# Reading swaps in a minibinder against HU

The target is the DNA-binding protein HU from Saganbacteria.

Target sequence: MNKQELCNMISKNTNMSKSKVMGMLDQTFGAISSSLKKGQEVRLVGFGTWKKVKRKARPGRNPQTGKKLTIPARNVVKFSTSQNLFDLIN

Starting binder sequence: SEEMREDLKRMGESALDFARREPDRFRDMLRAGSDVDMDDEEGQERFEAQVLMLVLIQLYRELSQ

All structures and outcomes here are computed predictions, untested by experiment.

## Trial 1: F47Y and R61E

Binder F47 rests against target F29, L36, W50 and V77, and binder R61 against target F47 and L88. What do an added hydroxyl and a reversed charge do?

The design ranks lower. Tyrosine keeps the same neighbors, but glutamate only grazes L88, so a buried hydroxyl or lost packing could be responsible.

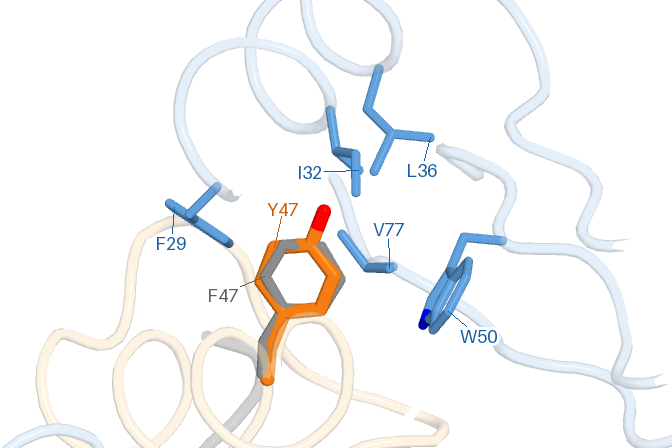
Binder F47Y beside target F29, L36, W50 and V77, with the old side chain gray, the new one orange and target residues blue. Only one of the repeated predictions is pictured each time, with dashes for its possible hydrogen bonds; the description keeps to bonds found in a majority of the models.

## Trial 2: Q44M and E48Q

Binder Q44 has no lasting contact, while E48 touches target F29 and forms a salt bridge with K3, close to D26. How do methionine and an uncharged amide fare?

Predicted binding improves, and this becomes the current lead. M44 brushes target V77, and Q48 still touches K3 and F29. Relieving repulsion from D26 may outweigh losing the salt bridge.

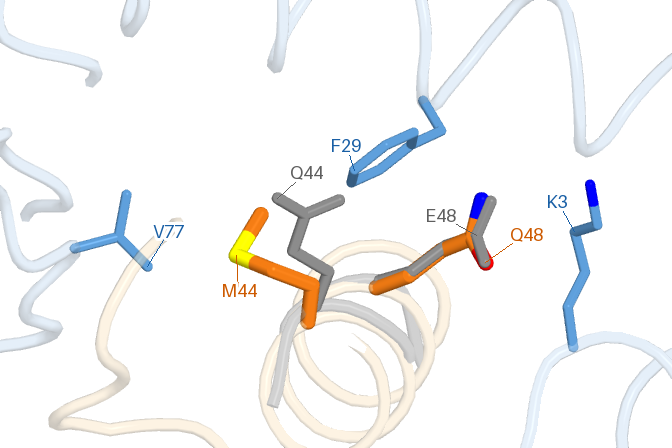
Binder E48Q and Q44M with target K3, F29 and V77.

## Trial 3: E3S and L54I

Binder E3 pairs with target K20, and L54 lies against target F47, W50 and F79. Do a shorter side chain and a shifted branch matter?

The ranking is essentially unchanged, so the current lead stays. Isoleucine keeps the aromatic contacts, while serine loses the salt bridge, which may contribute little.

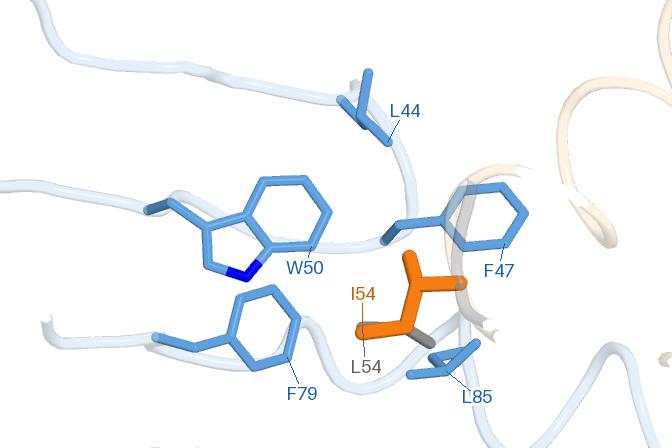
Binder L54I among target F47, W50 and F79.

## Trial 4: L16I, L30E and F47Q

Binder L16 touches target I89, L30 touches F86, and F47 meets F29, L36, W50 and V77. What follows if the latter two turn polar and L16 becomes isoleucine?

The design ranks far worse, and no reliable binding arrangement emerges. Polar groups plausibly suit these oily surfaces poorly, though the swaps cannot be separated.

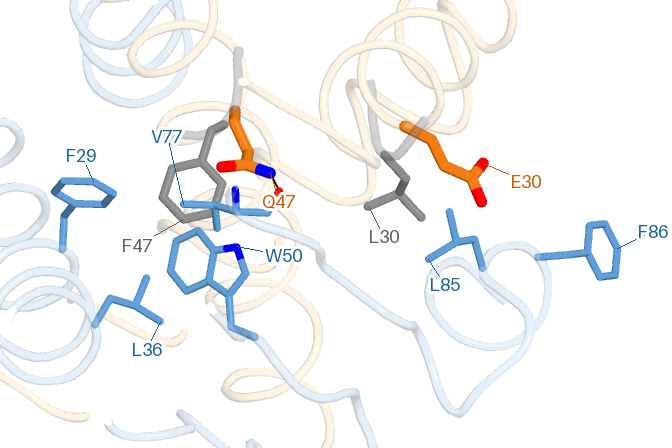
Binder F47Q and L30E with target F29, W50, V77 and F86.

## Trial 5: M11Y and L56W

Binder M11 nestles among target I10, M16, M24 and L25, while L56 skims I10 and L25. How does this patch respond to aromatic rings?

Predicted binding is sharply reduced. Y11 trades target L25 for V21, and W56 settles against I10, M24 and L25. The rings may crowd one another, but the contacts give no clear explanation.

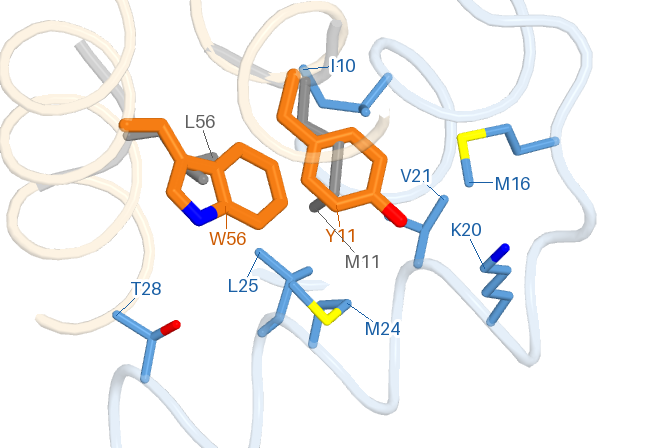
Binder M11Y and L56W near target I10, M16, V21, M24 and L25.

## Trial 6: L52F and Q58R

Binder L52 contacts target K3, L6, L25, T28 and F29, and Q58 contacts target L44 and F47. What do larger side chains bring here?

The calculation favors them, giving a new current lead. F52 shifts toward target I10 and M24 while retaining L6, L25 and T28. R58 keeps its neighbors and hydrogen-bonds to the target's V45 backbone. Better hydrophobic filling, that bond, or both could help.

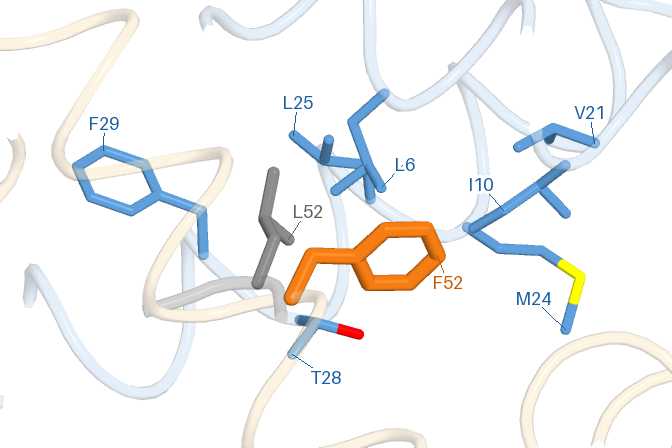
Binder L52F among target L6, I10, M24, L25 and T28.

## Trial 7: S34M, V36L and Q48L

Binder S34 hydrogen-bonds to the target's F79 backbone, V36 pairs with V77, and Q48 bonds to K3 beside F29. What happens when all become more hydrophobic?

The modelled interface deteriorates greatly. L36 on the binder keeps its backbone pairing, but M34 makes only glancing contact, and L48 exchanges target K3 for I32. Lost hydrogen bonds may be the cost.

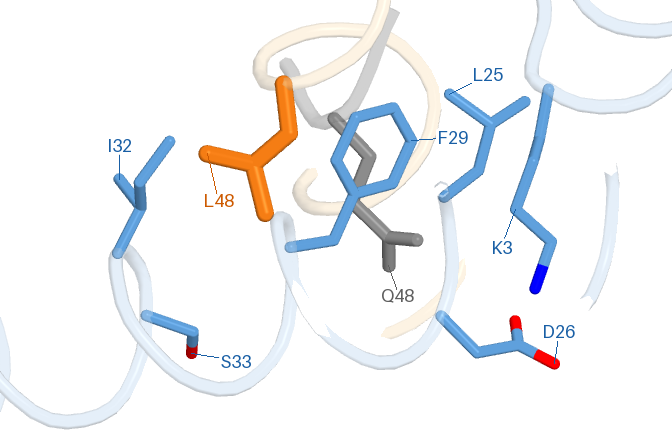
Binder Q48L near target K3, F29 and I32.

## Trial 8: L16D, E45D and R46N

Binder L16 meets target I89, while E45 and R46 meet K3 and N2. How do shorter polar replacements perform?

They are strongly disfavored, and the binder has no dependable placement. A charge beside hydrophobic I89 is one possible cause.

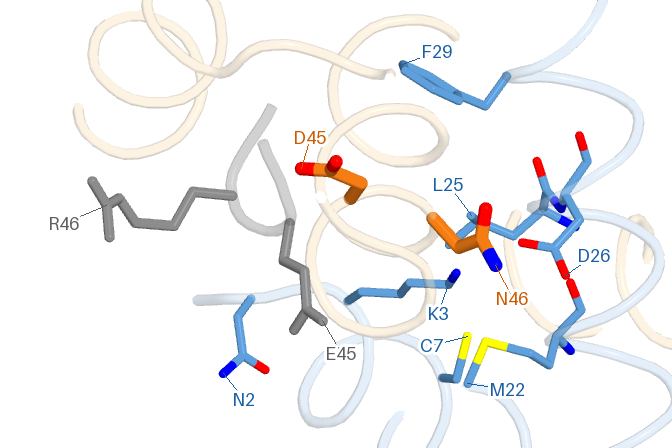
Binder E45D and R46N near target N2 and K3, with the variant laid onto the earlier design's pose.

## Trial 9: M11I and M38L

Binder M11 touches target I10, M16, V21 and M24, and M38 lies along K52 and N75 to V77. Are branched side chains equivalent to methionine?

This variant ranks much lower. I11 loses target V21 and L38 loses V76, suggesting that the shorter replacements lack reach.

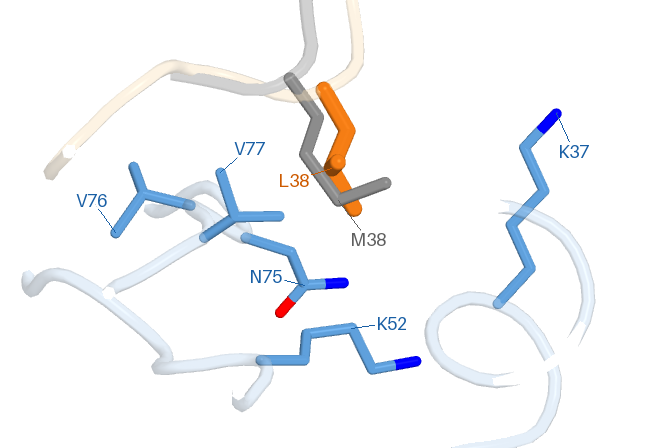
Binder M38L beside target K52, N75, V76 and V77.

## Trial 10: D7E and F52Y

Binder D7 touches target M16 and pairs with K20, while F52 sits among L6, I10, M24, L25 and T28. What difference do a methylene and a hydroxyl make?

Predicted binding falls steeply. E7 keeps its contacts, but Y52 leaves target I10, M24 and T28 and hydrogen-bonds to D26. The hydroxyl may pull the ring from its hydrophobic seat.

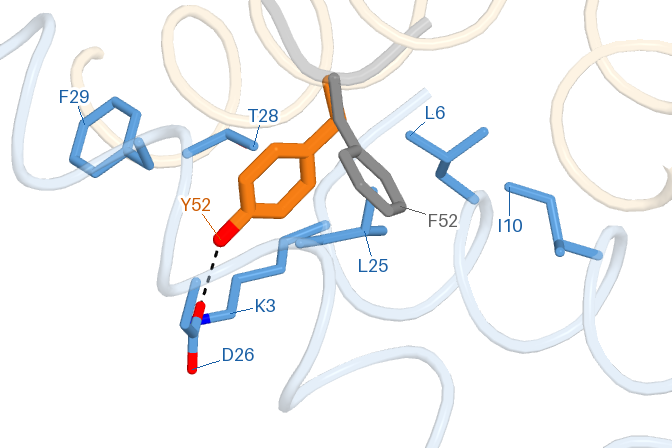
Binder F52Y with target L6, I10, D26 and T28.

## Trial 11: R20V and Q48L

Binder R20 hydrogen-bonds to the backbone of target I89 and N90, and Q48 to K3. What comes of placing hydrocarbon side chains at both sites?

The design ranks far lower. V20 loses touch with the target, and L48 again trades K3 for I32. Both give up hydrogen bonds, a likely reason.

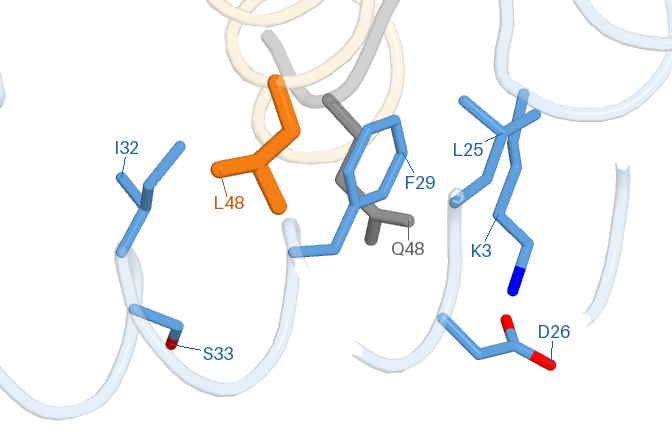
Binder Q48L alongside target K3, F29 and I32.

## Trial 12: R10N, M38E and E45D

Binder R10 touches target T14, M38 lies along K52 and N75 to V77, and E45 bonds to the K3 backbone. How does a more acidic binder fare?

It ranks higher and becomes the current lead. N10 and D45 keep their partners, while E38 forms a salt bridge with target K52. That pairing is an appealing explanation, though not isolated. Its success alongside E45D also casts more suspicion on the other swaps of trial 8.

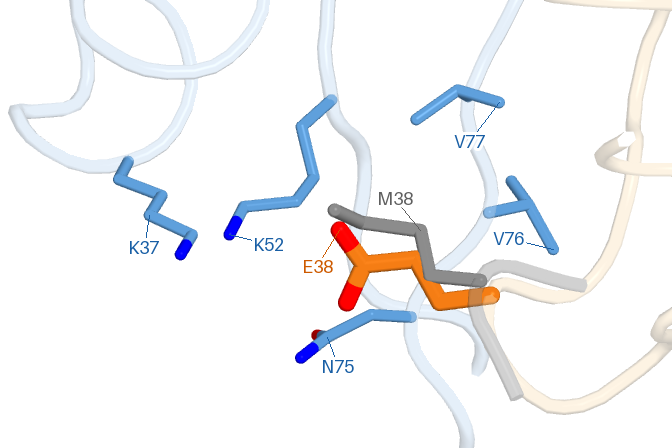
Binder M38E beside target K52 and N75.

## Trial 13: L16Y and D37E

Binder L16 rests on target I89, and D37 pairs with R74. What changes when both grow?

Predicted binding is about the same, and the current lead stands. Y16 only grazes I89, while E37 keeps the salt bridge and adds target V76. Either acid seems able to serve R74.

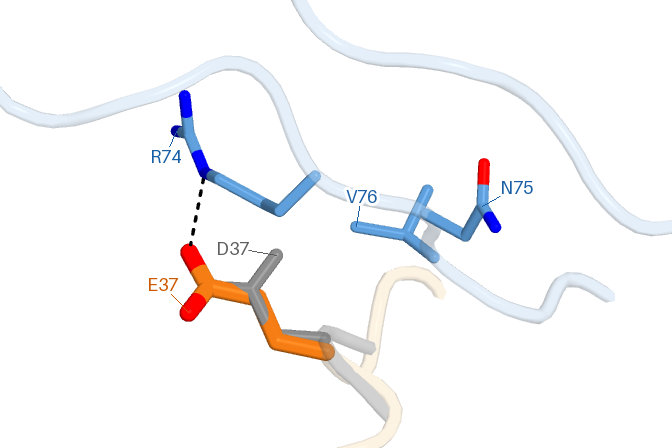
Binder D37E with target R74 and V76.

## Trial 14: M11I and D45A

Binder M11 contacts target I10, M16, V21 and M24, and D45 both touches and hydrogen-bonds to K3. What is the effect of isoleucine and alanine?

The calculation heavily disfavors them. I11 loses target V21 and M24, and A45 holds K3 only through the backbone. Methionine's flexible length again seems useful, though alanine may share the blame.

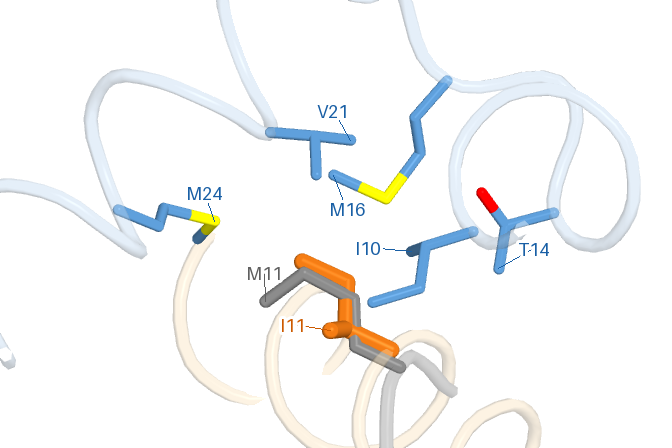
Binder M11I near target I10, M16, V21 and M24.

## Trial 15: D35E and E38K

Binder D35 pairs with target R55 and the V77 backbone, and E38 with K52 and the N75 backbone. What if one acid lengthens and the other becomes a base?

The design ranks worse. E35 switches to target R74, K38 detaches, and the strand pairing shifts along. Repulsion from K52 may contribute.

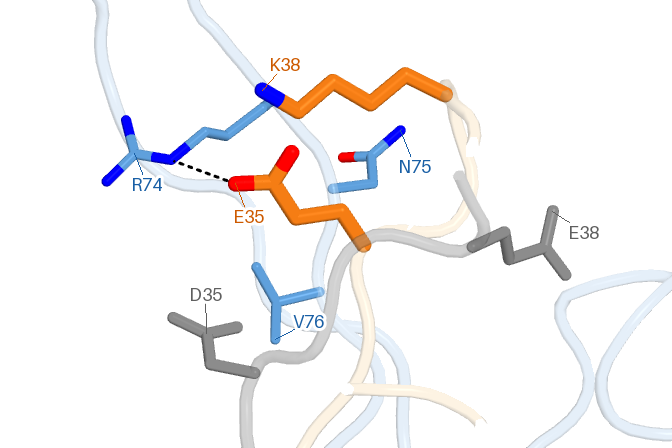
Binder D35E and E38K near target R74, N75 and V76, with the old binder laid onto the new pose.

## Trial 16: D7E and L30F

Binder D7 meets target M16 and K20, and L30 lies on L85 and F86. How are a longer acid and a ring received?

The modelled interface deteriorates markedly. E7 retains its partners, while F30 trades target F86 for F79. The ring may fit poorly, but D7E also featured in trial 10 and remains suspect.

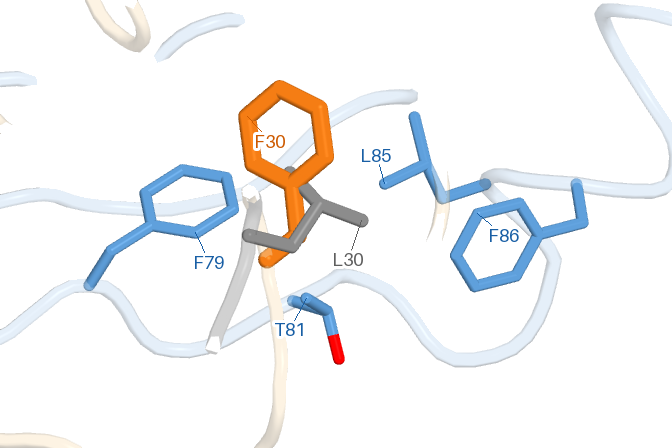
Binder L30F among target F79, L85 and F86.

## Trial 17: L30Y, D37E and E38S

Binder L30 touches target L85 and F86, while D37 and E38 pair with R74 and K52. Where do tyrosine, glutamate and serine leave the design?

It ranks much worse. Y30 leaves target F86 for F79 and T81, and S38 loses the K52 bridge. E37 keeps R74 and was tolerated earlier, so the other swaps are likelier causes.

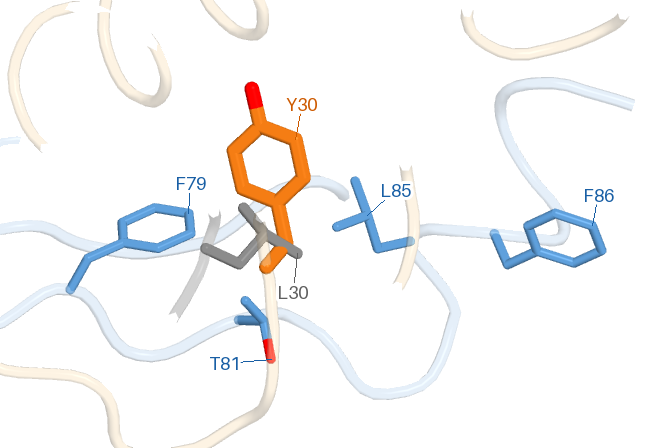
Binder L30Y with target F79, T81, L85 and F86.

## What this target wants from a binder

The best design comes from trial 12 and carries R10N, M38E, Q44M, E45D, E48Q, L52F and Q58R. It ranks far better than the start, with a confidently predicted interface.

Final binder sequence: SEEMREDLKNMGESALDFARREPDRFRDMLRAGSDVDEDDEEGMDRFQAQVFMLVLIRLYRELSQ

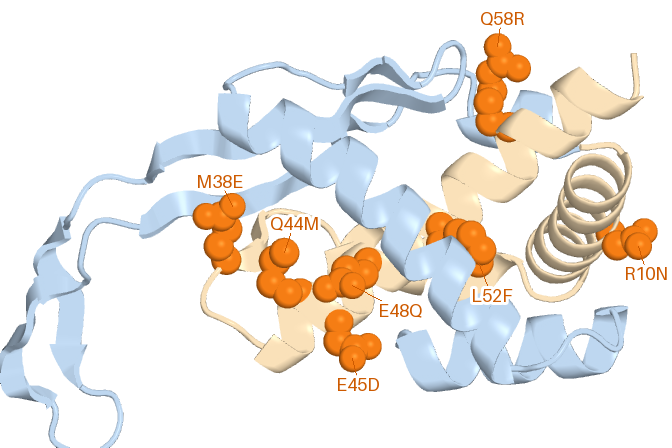
The final complex, with the target pale blue, the binder pale orange and side chains that differ from the start as orange spheres.

Every trial combined swaps, so preferences at single positions are inferences. The predictions favor a closely fitted hydrophobic core. Binder M11 and F52 cover the target patch around I10 and M24, binder F47 meets F29 and W50, and binder L30 rests on L85 and F86. At binder 54, leucine or isoleucine serves against the target's aromatic rings.

Around that core, they favor acids at binder 35, 37 and 38, facing target R55, R74 and K52, with backbone pairing to N75 and V77. Neutral, polar Q48 suits the space between target K3 and D26, and binder R20, R58 and R61 hydrogen-bond to the target's backbone.

The calculations argue against polar groups at binder 47 or 52, rings or charge at 30, isoleucine or tyrosine at 11, leucine at 48, a longer acid at 7, and removing or reversing the charge at 38.